Fitting a Helical Minibinder to a Condensin Subunit Domain

A surface that mixes hydrocarbon with charge poses a double problem: a binder must cover the nonpolar side chains while finding partners for the charged ones it displaces from water. Such a site lay on the condensin complex subunit 1 C-terminal domain-containing protein of Thermococcus sp. Bubb.Bath, where a largely helical face set leucines, isoleucine and methionine among glutamates and lysines. All structures and changes in binding described here were computed, and none was measured.

The target sequence was: MDIFDVWVSCYGLEGAAPIIFANYRIGDPKIKINMAYVIEEIMRENPALLGNIVREIASMLSSPNEMDRLAALNFIAALGENSGKYVTPFLPRLLTLLYDKNELVRASVVESLAEIAANNKRFRKIIKAKLSELDDRSELVMKNVQEGLMKISLAEAAEKGESEGEGEES

The starting binder, 73 residues long, was: NKKKRKKKRKVKRWMYMYMALLEQSKDDLDLLEAVLEQYKAFKKNVKGVDDDLEKAIDELEKAIEKAIEKHKQ

Computed backbone of the complex, before any changes:
């Protein structure tokens, strides 16, 4: 039984939320994984319980530890439809992660940026430009670039069809 | 559907977390064994989420096991 399980059992999810980021930061890799699971669920359900998530996510995106950078990208994804509300302060940092030293971070942020662009017209032009110019040695990253650009194109096509057909969204 | 696609992307991102964890754990047998235990629980919880991912999920488990075996040799 690890410290994460004890915390959830003793405090409940919402009761433990204010201190979970602090415990994530000092945790060893096993503890970080467990805490990241908890933080991701809170991000999905009620991110306000975590305090200043913009500050915490921004710090993690800049961490020298790639696990922290990956976890931050997972937290951004967990915000779901609310990500547009929070993303503006992160966007420059997300774009720089396209050139992260870690292959998995690069692959993850390509996917995150494509999702943001597909759901948010105001970021689409800059994200498409950055993904289109990316020339990465990693086959995984370039696969995610091609899939991401296709996702954005499909979202654009669906929006144009809706405008022309005046059909209902589904 | 949209909910199923969100779950697939979530699983994929968590696989990236475990891949990074494996790389950070490769020199520590006790940590590798703990990582394998956690990964097996993760794999069980995401079973059947996506056929394409299932192969990659299994391959990562084998990679963790291989790292452990290398230390025991």
């Amino acid at each position: 039984m690890d410290i994460f399980d004890v915390w959830v059992s003793c405090y409940g999810l919402e009761g433990a939320a204010p201190i979970i980021f602090a415990n994530y930061r000092i945790g060893d890799p096993k503890i970080k994984i467990n805490m990241a699971y908890v933080i991701e669920e809170i991000m999905r359900e009620n991110p306000a319980l975590l305090g200043n998530i913009v500050r915490e996510i921004a710090s993690m995106l800049s961490s020298p530890n790639e696990m922290d950078r990956l976890a931050a990208l997972n937290f951004i994804a967990a915000l779901g439809e609310n990500s547009g509300k929070y993303v503006t302060p992160f966007l420059p940092r997300l774009l720089t992660l396209l050139y992260d030293k870690n292959e998995l971070v690069r692959a993850s942020v390509v996917e995150s940026l494509a999702e943001i662009a597909a759901n948010n017209k105001r970021f689409r032009k800059i994200i498409k430009a950055k993904l289109s110019e990316l020339d990465d040695r990693s086959e995984l990253v370039m696969k995610n670039v091609q899939e991401g650009l296709m996702k954005i194109s499909l979202a654009e096509a669906a929006e144009k069809g809706e405008s022309e057909g005046e059909g209902e969204e589904s | 559907n949209k909910k199923k696609r969100k779950k697939k992307r979530k699983v994929k991102r968590w696989m990236y977390m475990y891949m990074a964890l494996l790389e950070q754990s490769k020199d520590d047998l006790d940590l590798l064994e703990a990582v394998l235990e956690q990964y097996k629980a993760f794999k069980k919880n995401v079973k059947g989420v996506d056929d394409d991912l299932e192969k990659a999920i299994d391959e990562l488990e084998k990679a963790i096991e291989k790292a452990i075996e290398k230390h025991k040799q």

The binder's first helix supplied most of the contacts, with a few from its second. Each mutant was compared with its parent, the best design up to that point.

The first mutant combined methionine 19 to lysine with glutamine 38 to leucine, and was predicted to bind more strongly than the parent. Lys19, in the first helix, lay against target Leu104 as methionine had. In the second helix, Leu38 gave up glutamine's hydrogen bond to target Asn34, but kept the contact with Lys30 and reached Ile33, a natural partner for a nonpolar side chain. Neither substitution could be credited alone, and both were carried forward.

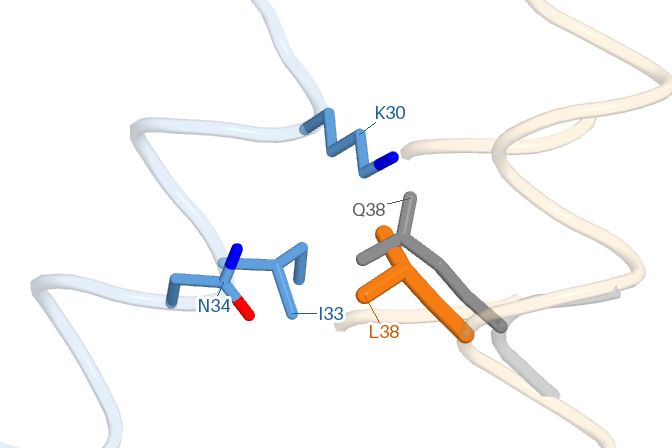
Glutamine 38 to leucine beside target Lys30, Ile33 and Asn34, with the old side chain gray, the new one orange and target residues blue. Here and below, any dashes link polar atoms that lie close in one sampled model; the text follows the consensus of the predictions, so the two can differ.

The tryptophan 14 to tyrosine mutant behaved as a poorer binder in the model. The indole had spanned target Ile33, Ala36, Tyr37 and Glu40, hydrogen bonding to the glutamate. Tyrosine preserved that bond but no longer reached Ile33 or Ala36, suggesting that the larger ring's coverage mattered.

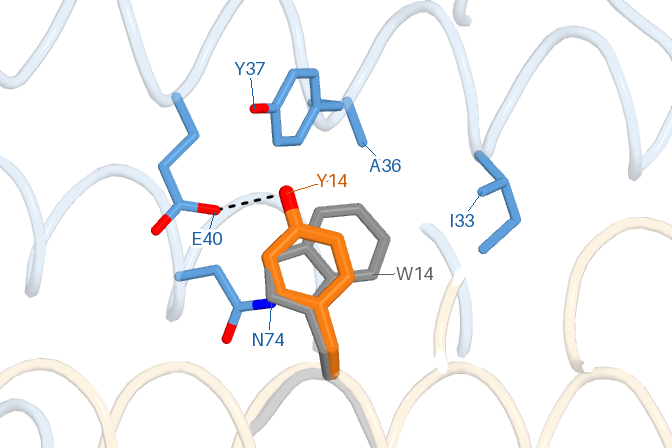
Tryptophan 14 to tyrosine near target Ile33, Ala36, Tyr37 and Glu40.

Alanine 20 to valine greatly weakened predicted binding. The alanine only grazed target Glu66, Leu70 and Leu104, and the mutant could not be placed reliably on the target. The helix probably passed too close here to admit a branched side chain.

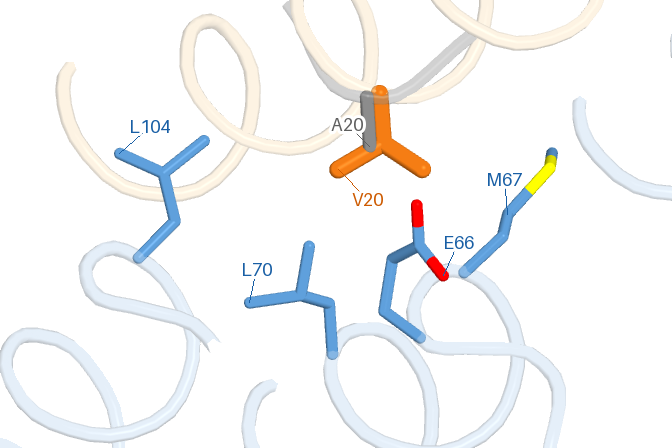
Alanine 20 to valine, overlaid on the parent's pose, near target Glu66, Leu70 and Leu104.

With methionine 17 to leucine, computed binding stayed about where it was. Leucine retained the contacts with target Met67, Leu70 and Ala71 and added Ile33. This nonpolar patch apparently accepted either side chain, and the parent kept its methionine.

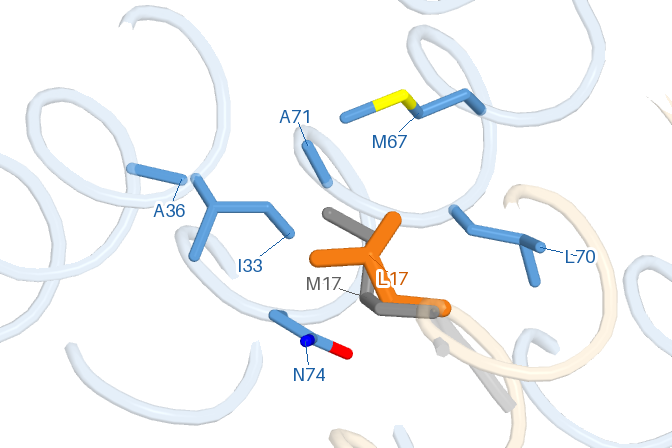
Methionine 17 to leucine among target Ile33, Met67, Leu70 and Ala71.

Introducing glutamine 24 to histidine loosened the predicted grip on the target. Both side chains hydrogen bonded to target Asn65 and Glu66, but histidine leaned on Glu66 where glutamine had leaned on Met67. The flexible amide may have combined polar and nonpolar contacts better than a rigid ring could.

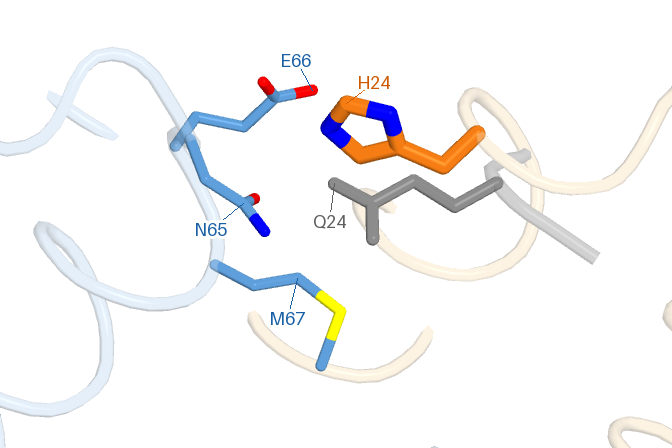
Glutamine 24 to histidine beside target Asn65, Glu66 and Met67.

The leucine 21 to phenylalanine mutant was expected to bind far more weakly than the parent. Leucine had nestled against target Pro29, Ile33 and Met67, whereas phenylalanine yielded no trustworthy complex. The ring suited these neighbors chemically but was probably too bulky for the space.

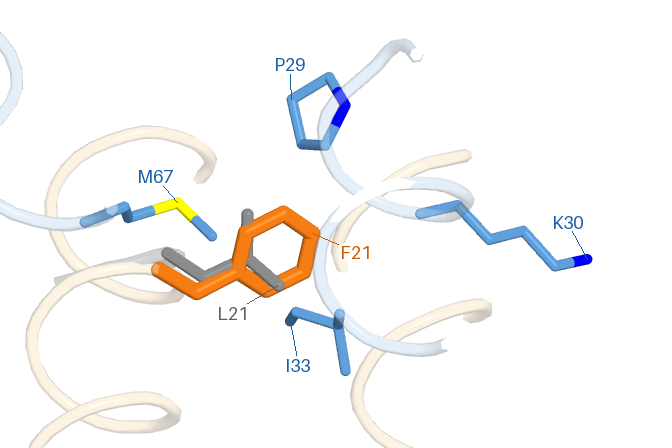
Leucine 21 to phenylalanine near target Pro29, Ile33 and Met67.

A mutant pairing lysine 10 to phenylalanine with tyrosine 16 to phenylalanine emerged from the calculation as a severely compromised binder, with no dependable placement. Lys10 had formed a salt bridge with target Glu41. Tyr16 had rested on target Leu70, Leu104, Ala107 and Ser108 while hydrogen bonding to Glu111 and Asn144. Losing the charge, the hydroxyl or both could have been responsible.

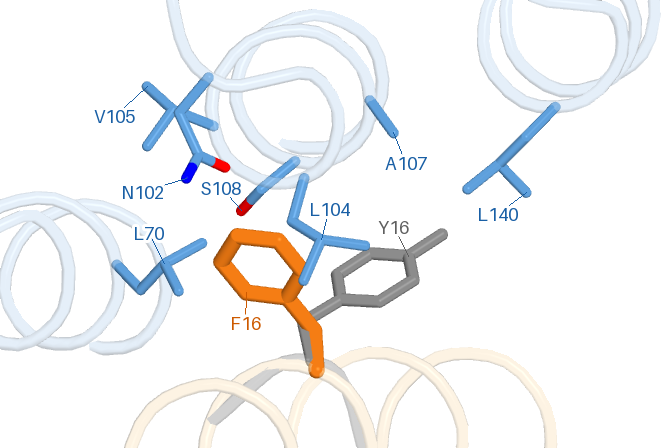
Tyrosine 16 to phenylalanine, overlaid on the parent's pose, among target Leu70, Leu104, Ala107 and Ser108.

Arginine 9 to serine improved predicted binding. The arginine had pressed against target Lys151, bringing positive charges together. Serine removed that likely repulsion and formed a hydrogen bond to target Glu111. This mutant became the parent.

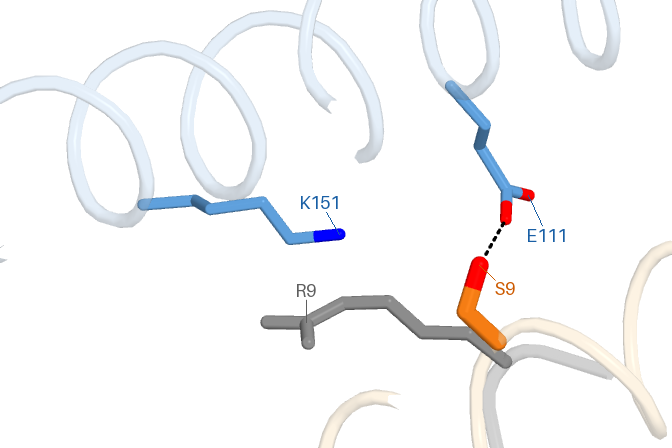
Arginine 9 to serine near target Glu111 and Lys151.

For lysine 10 to arginine, modelled binding got better. The salt bridge moved from target Glu41 to Glu40, against which the arginine also rested, although the like charge of target Arg44 remained nearby. The broad guanidinium group may have engaged a carboxylate more effectively than lysine's amine. Arg10 was retained.

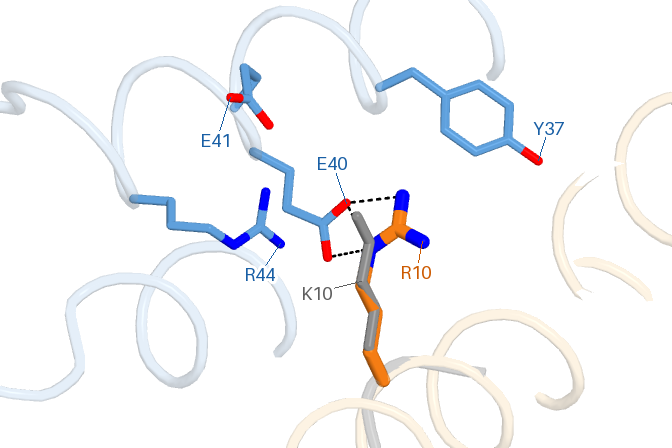
Lysine 10 to arginine near target Glu40, Glu41 and Arg44.

Grafting tryptophan 14 to tyrosine onto this newer parent sharply loosened its predicted hold. Tyrosine hydrogen bonded to target Glu40 and the backbone of Tyr37, but again missed Ile33 and Ala36. Elsewhere, binder Met17 lost target Leu70, binder Gln24 lost its bond to Glu66, and binder Leu38 lost Ile33. The added hydrogen bond apparently could not replace the indole's nonpolar surface.

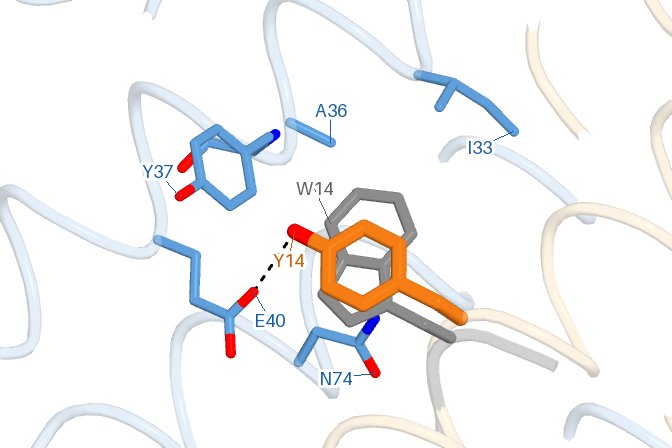
Tryptophan 14 to tyrosine in the newer parent, near target Ile33, Ala36, Tyr37 and Glu40.

The mutant carrying tyrosine 16 to aspartate and alanine 34 to methionine was predicted to bind much more weakly, and its position on the target was uncertain. Aspartate removed the ring that had covered target Leu104, Ala107, Ser108 and Leu140, and presumably brought negative charge near Glu111. Ala34, in the binder's second helix, had only brushed target Lys30, so methionine might have crowded it. The two effects could not be separated.

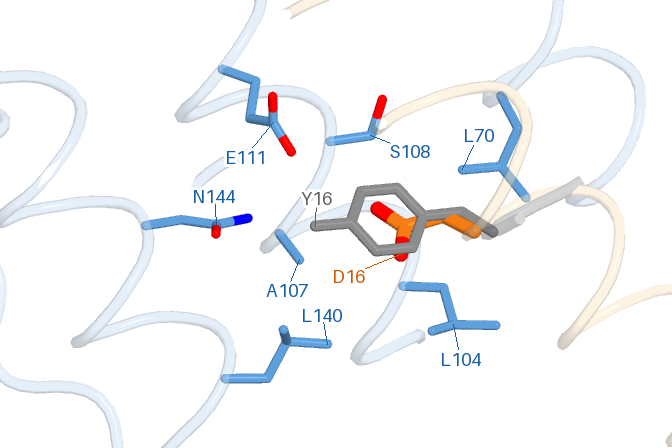
Tyrosine 16 to aspartate, overlaid on the parent's pose, near target Leu104, Ala107, Glu111 and Leu140.

The tryptophan 14 to arginine mutant was a far poorer binder in the model. Of the indole's target partners, arginine retained only Tyr37, and binder Arg10 lost its salt bridge to Glu40. New contacts elsewhere, including a salt bridge from binder Arg13 to target Glu111, did not compensate. Like tyrosine, arginine seemed unable to cover the patch that tryptophan filled.

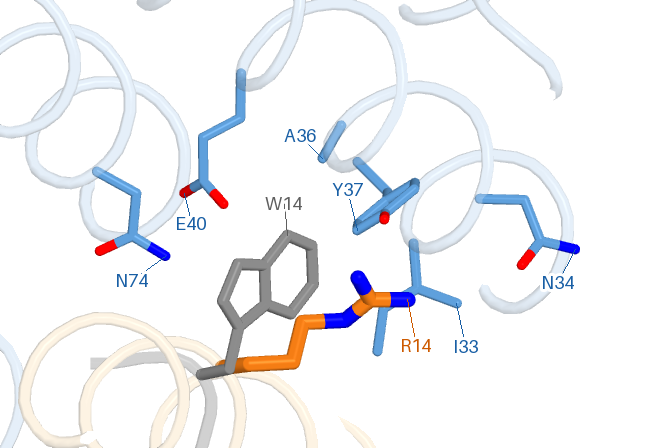
Tryptophan 14 to arginine near target Ile33, Ala36, Tyr37 and Glu40.

Leucine 21 to alanine strengthened predicted binding. Alanine relinquished target Pro29 but still touched Ile33 and Met67. Meanwhile, binder Tyr18 reached target Ile33, binder Gln24 settled against Met67, and binder Lys6 paired with Glu115. Together with the phenylalanine result, this suggested a tight space in which a smaller side chain let the helix seat better. The mutant became the parent.

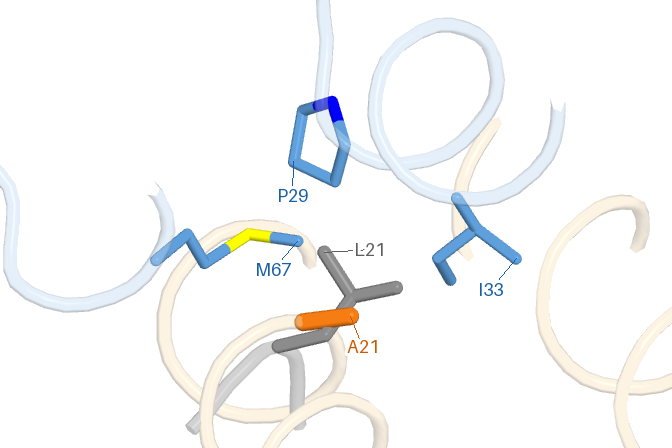
Leucine 21 to alanine beside target Pro29, Ile33 and Met67.

In the case of lysine 12 to glutamate, computed binding became much worse. The lysine had formed salt bridges with target Glu111 and Glu147 and a hydrogen bond to Asn144. Glutamate lost these and placed a like charge beside Glu111, probably turning attraction into repulsion.

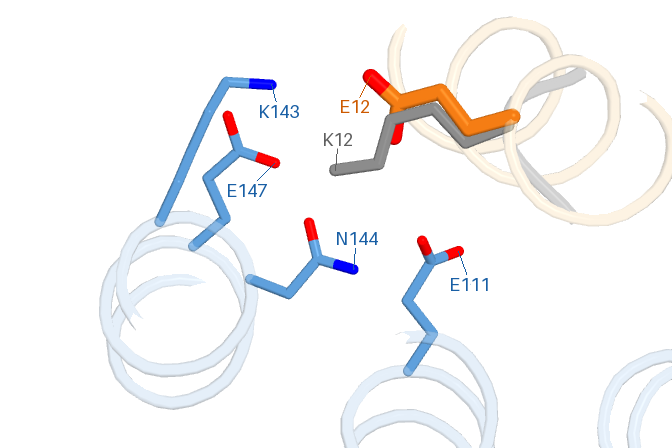
Lysine 12 to glutamate near target Glu111, Asn144 and Glu147.

Introducing lysine 12 to valine greatly loosened the modelled grip. Valine made only glancing contact with target Glu111, and the salt bridges from binder Lys6 and Lys8 also disappeared. Since a neutral residue fared badly too, avoiding repulsion seemed insufficient: the position appeared to need lysine's reach and positive charge.

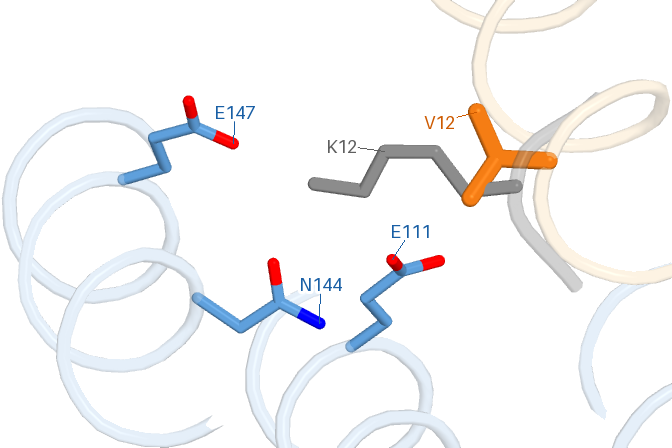
Lysine 12 to valine near target Glu111, Asn144 and Glu147.

The alanine 21 to glycine mutant was expected to bind far more weakly than the parent, and no reliable complex was obtained. Glycine removed the methyl group that touched target Ile33 and Met67, and its flexibility may also have destabilized the helix. The benefit of shrinking this side chain thus seemed to end at alanine.

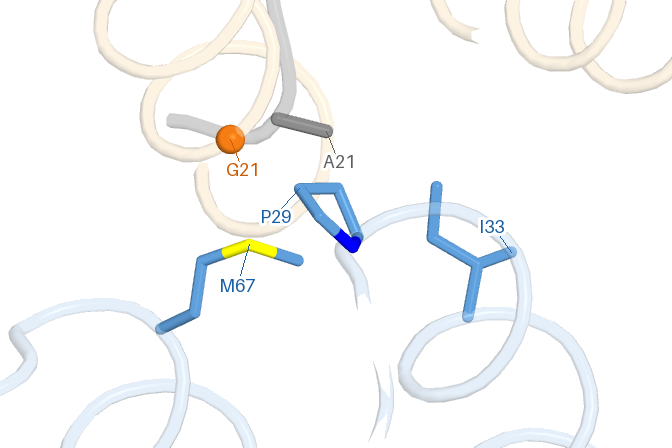
Alanine 21 to glycine, overlaid on the parent's pose, near target Pro29, Ile33 and Met67.

The lysine 19 to arginine mutant behaved as roughly the parent's equal in the model. Both residues lay against target Leu104, presumably through their hydrocarbon stems. The salt bridge between binder Lys6 and target Glu115 vanished without evident cost, suggesting that it contributed little. The parent kept its lysine.

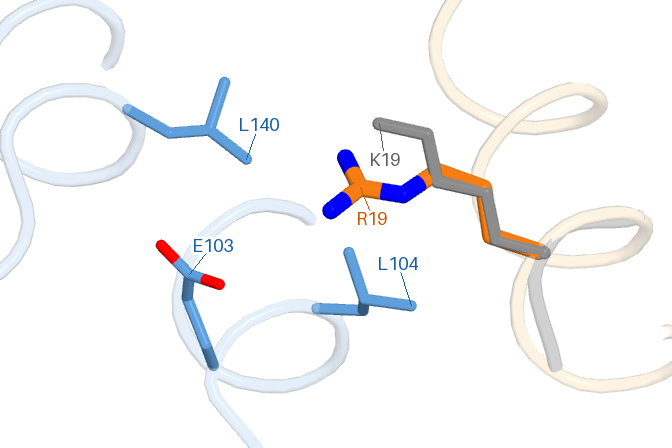
Lysine 19 to arginine beside target Glu103, Leu104 and Leu140.

Lysine 8 to tyrosine greatly weakened predicted binding. Lysine had formed a salt bridge with target Glu147, which tyrosine scarcely reached, and the second helix's contacts with target Asp28 and Lys30 also thinned. The lost charge pair was a plausible cause, though it did not directly explain those distant changes.

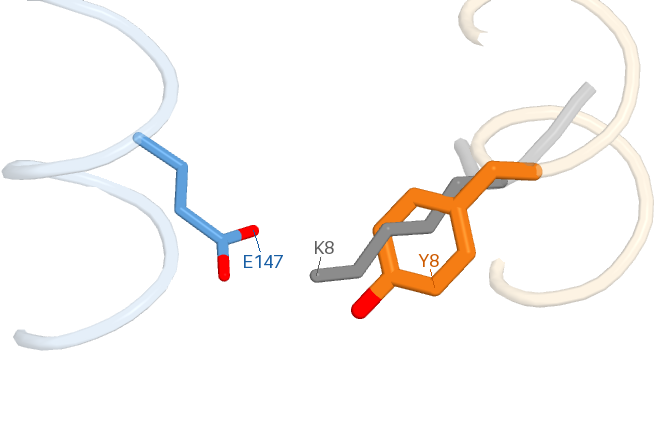
Lysine 8 to tyrosine beside target Glu147.

The best design overall carried arginine 9 to serine, lysine 10 to arginine, methionine 19 to lysine, leucine 21 to alanine and glutamine 38 to leucine. Its interface was modelled with confidence, and it was predicted to bind far better than the starting design.

Its sequence was: NKKKRKKKSRVKRWMYMYKAALEQSKDDLDLLEAVLELYKAFKKNVKGVDDDLEKAIDELEKAIEKAIEKHKQ

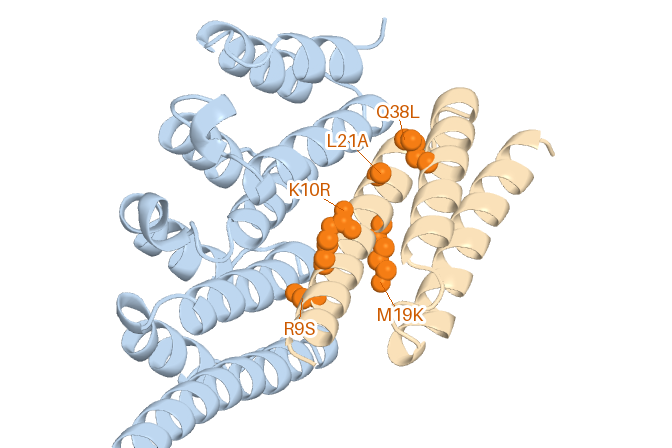
The final complex, with the target pale blue, the binder pale orange and side chains that differ from the start shown as orange spheres.

The predictions favored a binder with a closely fitted nonpolar center and well-placed charges beside it. At the center, they favored tryptophan at binder position 14 over target Ala36, Tyr37 and Glu40, methionine or leucine at 17 against Met67 and Leu70, and alanine at 20 and 21. Glutamine at binder position 24 suited target Asn65, Glu66 and Met67. Binder Tyr16 covered the patch around target Leu104 and binder Leu38 reached Ile33, although neither position was tested alone, while lysine and arginine served about equally at 19.

Toward the start of the first helix, the predictions favored lysines at binder positions 8 and 12 for target Glu147 and Glu111, arginine at 10 for Glu40, and a small neutral serine at 9 in place of a positive charge beside Lys151. They disfavored replacing Trp14 with tyrosine or arginine, histidine at 24, added bulk at 20 or 21, glycine at 21, and any loss of positive charge at 8 or 12.